Student: The target is the phosphopantothenoylcysteine decarboxylase HAL3b, from Euphyllophyta.

Target sequence: MAGSEPVSAEGESMAVDAAPRKPRILLAASGSVAAVKFANLCHCFSEWADVRAVSSSGSLHFIDRASMPKDVILYTDEDEWSSWKKLGDSVLHIELRKWADIMVIAPLSANTLGKIAGGLCDNLLTCIVRAWDYSKPFFVAPAMNTLMWNNPFTERHFISIDELGISLIPPVTKRLACGDYGNGAMAEPSTIYSTVRLFYESKAQQGRAVVTLR

Starting binder: MEALRREYRRQAVQTSKDAVKEVGYDGITDEELQEYAERMADESADEKFKQYEDVEELTPELERSVLMMMLADLFHLRRLVKSLAEAAKAQ

Folding the sequences together gives this model.
């Protein structure tokens, strides 16, 4: 069972405390222009955690790999295909789900939301999700245009993934120059990071929540 | 817009109370739970509806968008309260 080694909020002073290992965060991007922020998200998490990244084909063109942290491996569908050609005994999506303590999909596109809600697994990312261990935290940060945001399927799919135990990080609304509101914009990377870390550290500090509630 | 905010607050109060009950945390009285739930709901509503403070017309399209945001924020709030209640119960 995973989840054996939560890491404290400290990431810098290892020699003094004999600190536990860092949490292992699997960060994933699906097809949205919000993926231009993905490298920043990886930088945020890398200060606190060991990070591995996954990109769907739809988001890969938005990710500036040169700006990614040097120690973060970015896996793609091509990597899974290549892995299967080598005797087929090492399955990448299984290895990644075993490695991860926490999964975060940011951006979560309307398309990938629908695939997850329907149980489809037709690429590396959705195969990881289809094999996910729901005793481990799993967060998504949606990103879609307003027309998709308002679509009845978005509501149905949010209900479905919530029932699966997936934690939703709400998008934001931005006021456009024309006076309209752009709904469904992804939460800022810093908000995504602080949210995930808060939930993780709350579990690590069991016994303190009553004081926080009051 | 104000009617939507009031409905969100009402649902957020109930969502918080239901989350604590679902976890089975019994270290809080019903009165204390109500006060906590109202505080969480007020804070959440203040934060989330600030995005709409300059709205002059609530078109049907904007209303749908706000209802979707309310749904997303209620799911988020429920998980936050569950996490805190689970931590409290583990004492």
């Amino acid at each position: 069972m995973a989840g054996s080694e939560p890491v404290s909020a400290e990431g810098e002073s290892m020699a003094v405390d004999a600190a536990p290992r860092k949490p292992r965060i699997l960060l994933a991007a699906s097809g949205s222009v919000a993926a231009v922020k993905f490298a920043n998200l990886c930088h945020c998490f890398s200060e606190w955690a060991d990070v591995r990244a996954v990109s769907s084909s739809g988001s890969l063109h938005f990710i500036d790999r040169a700006s990614m942290p040097k120690d973060v491996i970015l896996y793609t569908d091509e990597d899974e295909w290549s892995s299967w050609k080598k005797l087929g005994d090492s399955v990448l999506h299984i290895e990644l789900r075993k490695w991860a303590d926490i999964m975060v999909i940011a951006p979560l596109s309307a398309n990938t939301l629908g695939k997850i809600a329907g149980g489809l697994c037709d690429n590396l990312l959705t195969c990881i999700v289809r094999a996910w261990d729901y005793s481990k935290p799993f967060f998504v940060a949606p990103a879609m245009n307003t027309l998709m945001w308002n679509n009845p399927f978005t509501e149905r799919h949010f209900i479905s993934i919530d029932e699966l135990g997936i934690s939703l990080i709400p998008p934001v609304t931005k006021r456009l120059a024309c006076g309209d509101y752009g709904n469904g914009a992804m939460a800022e990377p810093s908000t995504i990071y602080s949210t995930v870390r808060l939930f993780y550290e709350s579990k690590a500090q069991q016994g303190r929540a009553v004081v926080t509630l009051r | 817009m104000e009617a939507l905010r009031r409905e969100y607050r009402r649902q957020a109060v109930q969502t918080s109370k239901d989350a604590v009950k679902e976890v089975g945390y019994d270290g809080i009285t019903d009165e204390e739970l109500q006060e906590y739930a109202e505080r969480m709901a007020d804070e959440s509503a203040d934060e989330k509806f600030k995005q709409y403070e300059d709205v002059e017309e609530l078109t049907p399209e904007l209303e749908r968008s706000v209802l979707m945001m309310m749904l997303a924020d209620l799911f988020h709030l429920r998980r936050l309260v569950k996490s805190l209640a689970e931590a409290a119960k583990a004492q």

Tutor: Every structure and binding outcome here is a prediction drawn from a modeled interface, not a measurement.

Student: What happens with Glu61→Arg? In the starting binder, our baseline, this helix 3 residue hydrogen-bonds through its backbone to the target's Asn150.

Tutor: The mutation is predicted to diminish binding sharply, and no reliable complex emerges. Arginine could make the same backbone bond, so that contact doesn't explain the loss, though the charge reversal may matter.

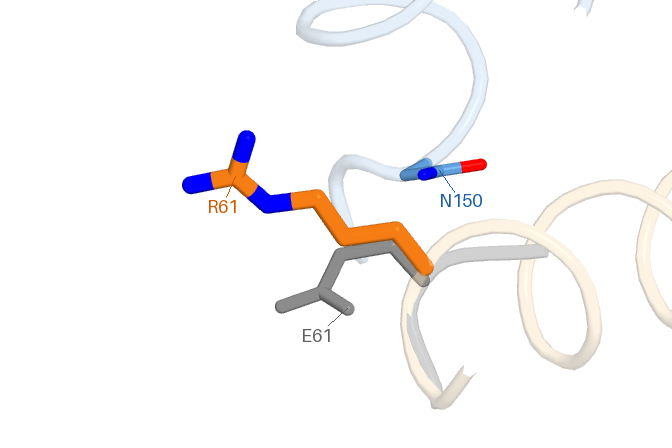
Glu61→Arg laid onto the baseline pose near target Asn150, with the old side chain gray, the new one orange and target residues blue. In every panel, a dashed line is a polar contact in that particular model; the text follows the consensus of the predictions, so the two can differ.

Student: Arg78, also in helix 3, forms a salt bridge with the target's Asp162. What about Arg78→Phe?

Tutor: This mutant badly underperforms in silico, and its placement on the target is uncertain. Phenylalanine cannot pair with a carboxylate, so losing the positive charge beside Asp162 is a likely cause.

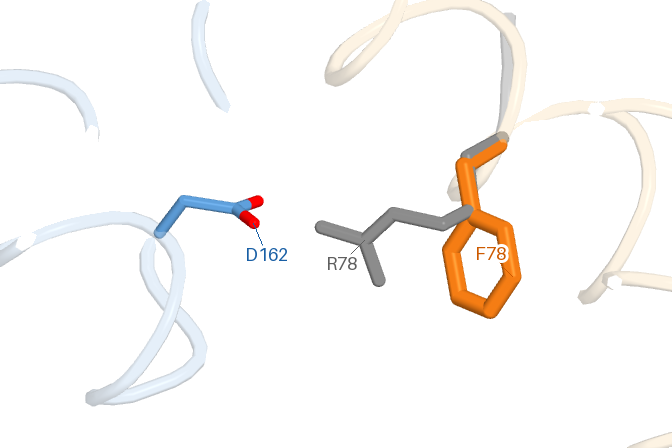
Arg78→Phe laid onto the baseline pose, with target Asp162.

Student: Ala72 in helix 3 only grazes the target's Trp149, Leu168 and Pro170. How does Ala72→Leu fare?

Tutor: It is predicted to diminish binding greatly. Leucine does pack against the target's Trp149, Phe158 and Pro171, but the binder shifts. Its Tyr52 loses a hydrogen bond to target Thr173, and its Glu61 and Arg64 lose theirs to target Asn150. The small alanine probably lets the helix sit close, so extra bulk here costs contacts elsewhere.

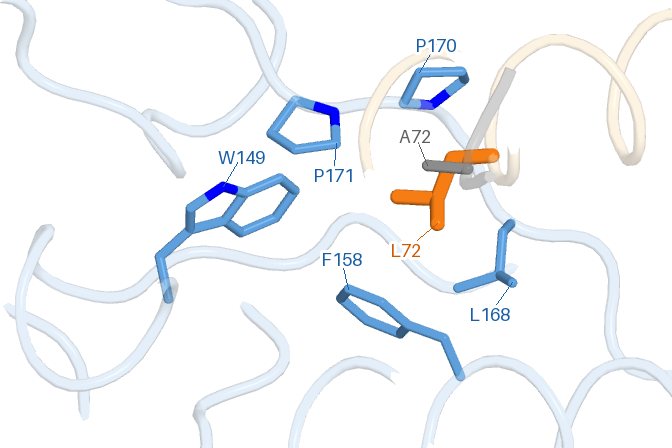
Ala72→Leu with target Trp149, Phe158, Leu168, Pro170 and Pro171.

Student: And Ser65→Phe? This helix 3 serine hydrogen-bonds to the target's Asn150 and Asn183, while its backbone bonds to Trp149 and Asn150.

Tutor: Predicted binding is essentially unchanged, so we keep serine. The ring packs on the target's Thr146, Trp149, Thr173, Asn183 and Gly184, and the backbone bonds survive. Binder Gln51 gains a hydrogen bond to target Thr173 as binder Tyr52 loses one. New packing seems to offset the lost side-chain bonds.

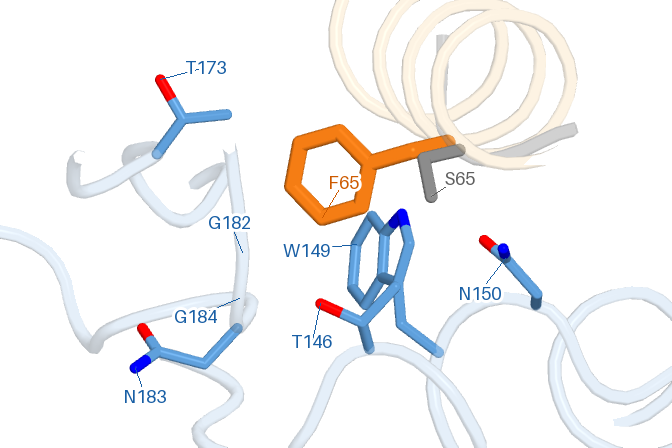
Ser65→Phe with target residues including Thr146, Trp149, Asn150, Thr173 and Asn183.

Student: Glu32 in helix 2 has a salt bridge to Arg214 at the target's C-terminus. What does Glu32→Asp do?

Tutor: It underperforms in silico by a wide margin, with no dependable binding pose. Aspartate keeps the charge but has less reach and favors helices less. Either could contribute, but the contacts don't readily explain so large a drop.

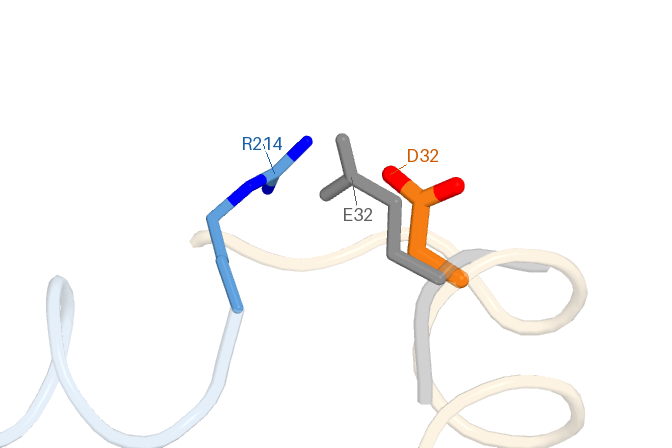
Glu32→Asp laid onto the baseline pose, with target Arg214.

Student: Phe75 in helix 3 rests against Phe158, Ile159 and Asp162 on a target helix. How does Phe75→Trp turn out?

Tutor: Tryptophan is predicted to diminish binding severely, and the complex can't be modeled with confidence. Its larger ring system may not fit between the two helices.

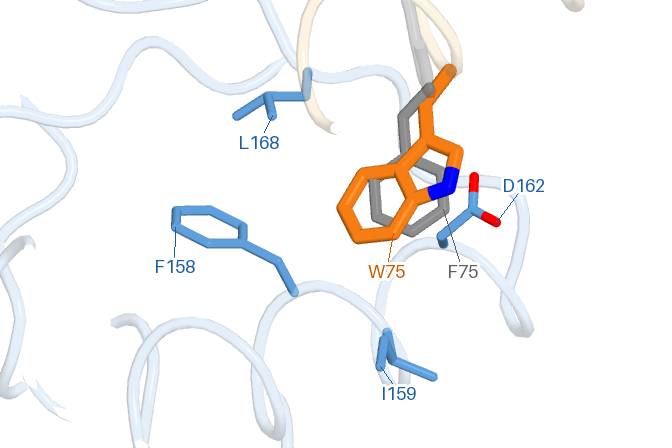
Phe75→Trp with target Phe158, Ile159, Asp162 and Leu168.

Student: What about Phe75→Leu, at that same spot?

Tutor: This one is predicted to boost binding strongly and becomes the baseline. Leucine packs on the target's Phe158 and Asp162 but no longer on Ile159. Elsewhere, binder Gln51 gains a hydrogen bond to target Thr173, and binder Tyr52 gains one to target Asn183 along with packing on Tyr181. Binder Leu84 lets go of target Leu213. With leucine ahead of phenylalanine and tryptophan behind, I infer that a smaller hydrophobic side chain lets the binder seat better.

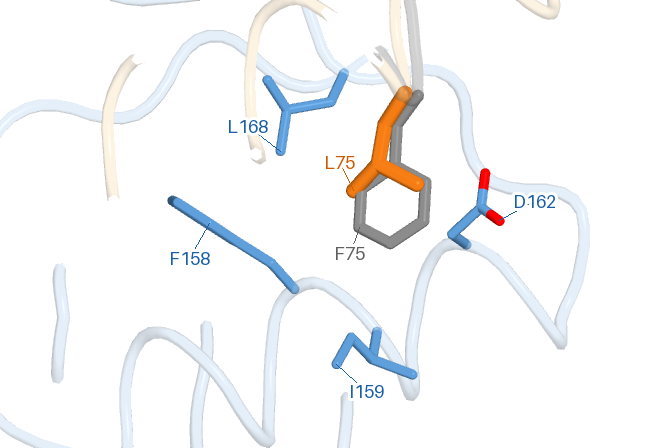
Phe75→Leu with target Phe158, Ile159, Asp162 and Leu168.

Student: In this baseline, Met69 of helix 3 leans on the target's Trp149. What comes of Met69→Ala?

Tutor: The mutant underperforms in silico. Alanine makes only marginal contact with Trp149, which suggests that this position needs a longer nonpolar side chain to cover the aromatic ring.

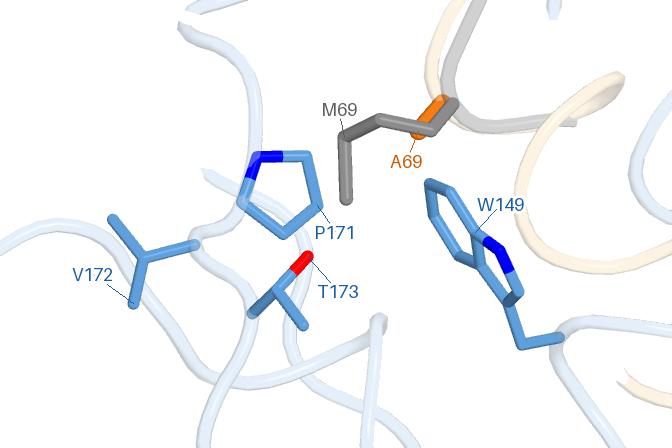
Met69→Ala with target Trp149, Pro171, Val172 and Thr173.

Student: Arg79 in helix 3 has a salt bridge and a hydrogen bond to the target's Asp162, and packs on Gly165, Ser167 and Phe199. What if we take Arg79→Gln?

Tutor: That is predicted to diminish binding. Glutamine keeps a hydrogen bond to Asp162, but the salt bridge and packing disappear, and binder Gln51 loses a hydrogen bond to target Thr173. Arginine's charge and length probably both count.

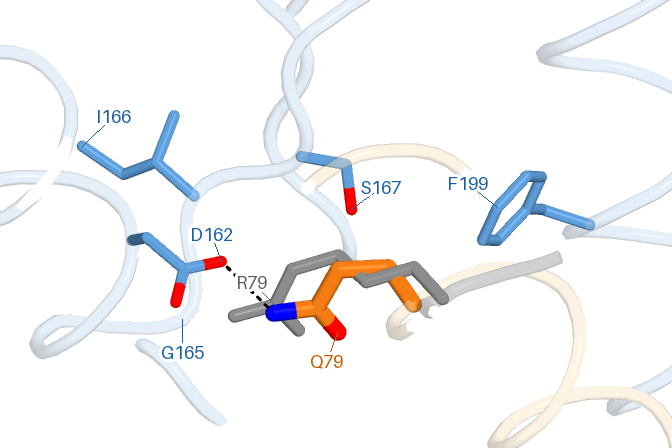
Arg79→Gln with target Asp162, Gly165, Ile166, Ser167 and Phe199.

Student: Met68, in helix 3, nestles among the target's Trp149, Thr154, Glu155 and Phe158. How does Met68→Trp compare?

Tutor: It heavily underperforms in silico, leaving no trustworthy pose. A flexible methionine can mold itself to that space, whereas a broad, rigid tryptophan probably crowds it.

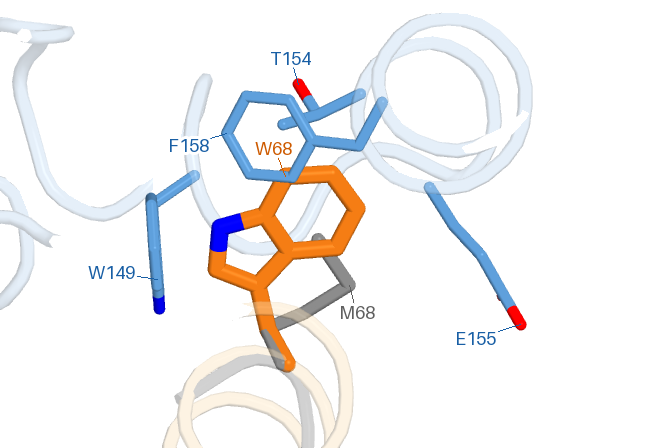
Met68→Trp laid onto the baseline pose, with target Trp149, Thr154, Glu155 and Phe158.

Student: His76 in helix 3 hydrogen-bonds to the backbone of target Leu168 and packs on Pro170 and Phe199. What is the prediction for His76→Phe?

Tutor: It outperforms the baseline in silico, so Phe76 is carried forward with Leu75. The hydrogen bond goes, but the new ring keeps the packing on Pro170 and Phe199 and adds target Thr195. This largely nonpolar patch seems to value a hydrophobic ring more than the polar bond.

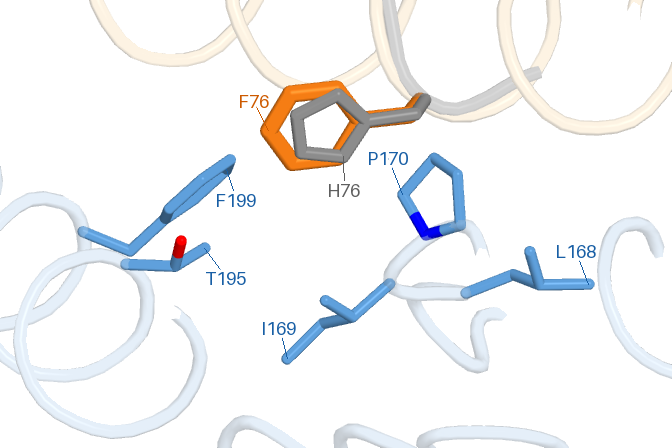
His76→Phe with target Leu168, Ile169, Pro170, Thr195 and Phe199.

Student: Asp54, in the loop before helix 3, now just brushes the target's Arg175 and Tyr181. What about Asp54→Glu?

Tutor: Predicted binding holds level, and aspartate stays. The longer glutamate forms a salt bridge with Arg175, while binder Gln51 loses its hydrogen bond to the backbone of target Thr173. The gain and the loss may cancel.

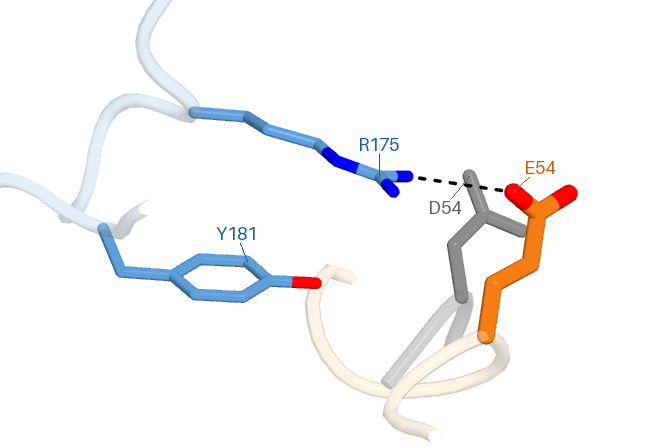
Asp54→Glu with target Arg175 and Tyr181.

Student: Lys48 in helix 2 has only a glancing contact with the target's Pro170. How does Lys48→Ile do?

Tutor: It is predicted to boost binding, and Ile48 joins the baseline. Isoleucine itself makes no lasting contact with the target. However, binder Met69 gains packing on the target's Trp149, Pro171 and Val172, while binder Tyr36 loses contact with target Arg214. The benefit looks indirect, perhaps because a nonpolar neighbor helps position Met69.

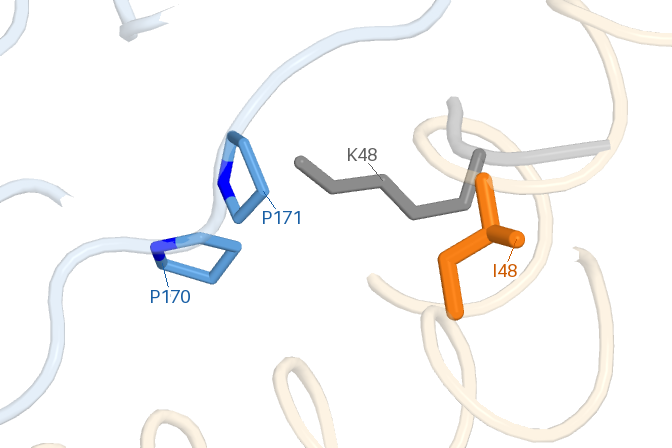
Lys48→Ile with target Pro170 and Pro171.

Student: Near the end of helix 3, Ala90 lightly touches the target's Gln206. What happens with Ala90→Glu?

Tutor: The mutant ties with the baseline in silico and isn't kept. Glutamate packs against Gln206, but a contact this peripheral probably contributes little.

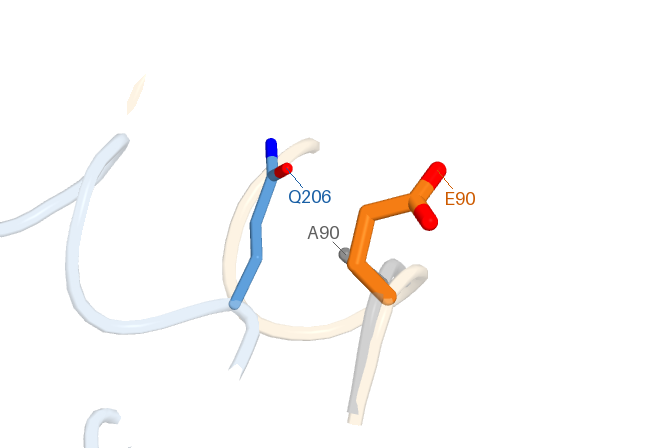
Ala90→Glu with target Gln206.

Student: Glu47 in helix 2 has no consistent contact with the target. And Glu47→Tyr?

Tutor: There is no appreciable change in predicted binding, so glutamate remains. Tyrosine only skims target Val172, and binder Arg39 gains a hydrogen bond to the backbone of target Leu213. The ring is likely too far out to bury much surface.

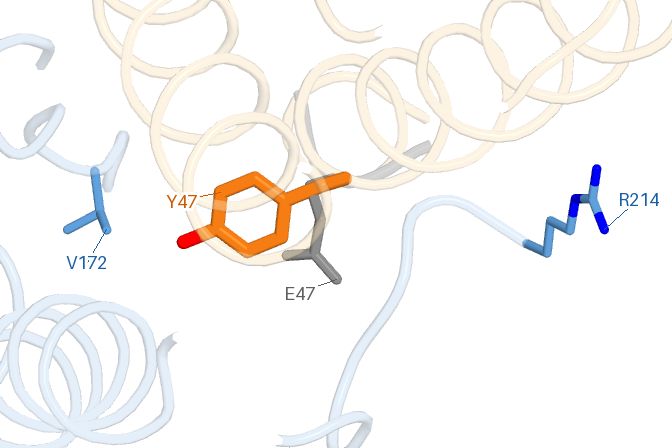
Glu47→Tyr with target Val172 and Arg214.

Student: Val55, in the loop, packs on the target's Tyr181 and hydrogen-bonds to it through the backbone. What does Val55→Ile give?

Tutor: It performs about the same in silico, and we retain valine. Isoleucine hardly touches Tyr181, so the tie suggests that this particular contact is not decisive.

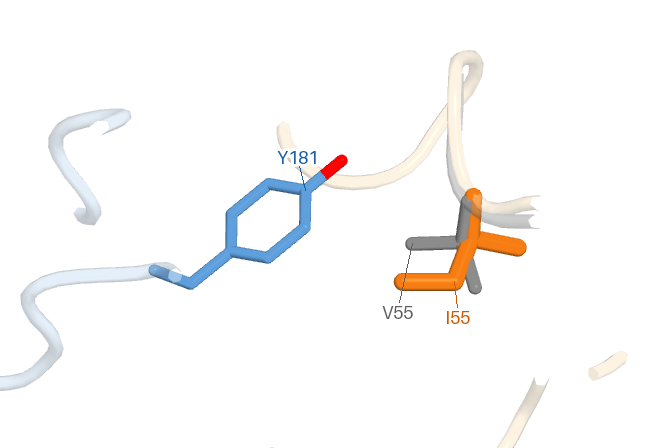
Val55→Ile with target Tyr181.

Student: Which design comes out best overall?

Tutor: The one carrying Lys48→Ile/Phe75→Leu/His76→Phe. It far outperforms the starting binder in silico, and its interface is predicted with confidence.

Its sequence: MEALRREYRRQAVQTSKDAVKEVGYDGITDEELQEYAERMADESADEIFKQYEDVEELTPELERSVLMMMLADLLFLRRLVKSLAEAAKAQ

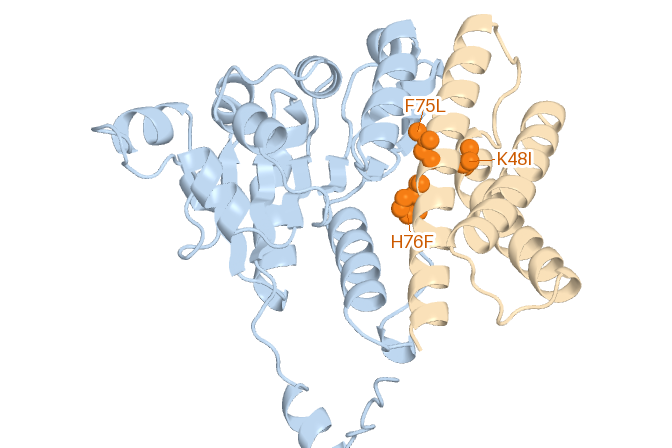
The whole final complex, with the target pale blue, the binder pale orange and the side chains that differ from the start as orange spheres.

Student: So what does this target want from a binder?

Tutor: The predictions favor a closely seated helix 3 with hydrophobic side chains of the right size. Binder Met68 and Met69 pack around the target's Trp149, Leu75 meets target Phe158, and Phe76 covers the target's Pro170, Thr195 and Phe199. Position 72 does better small. Behind the interface, isoleucine is preferred to lysine at position 48.

They also favor arginines at binder positions 78 and 79, both paired with target Asp162. At the other end of the helix, binder Glu61, Arg64 and Ser65 hydrogen-bond to target Asn150, although position 65 also accepts phenylalanine. Binder Gln51 and Tyr52 add hydrogen bonds to the target's strand at Thr173. The mutations at binder positions 47, 54, 55 and 90 make little difference.

The models argue against tryptophan at 68 or 75, leucine at 72, trimming Met69 to alanine, removing either positive charge beside target Asp162, and reversing the charge at 61. They also prefer glutamate to aspartate at 32, even though its salt bridge is absent from the final model. Above all, they favor fit over bulk, since the largest predicted gain comes from making a side chain smaller.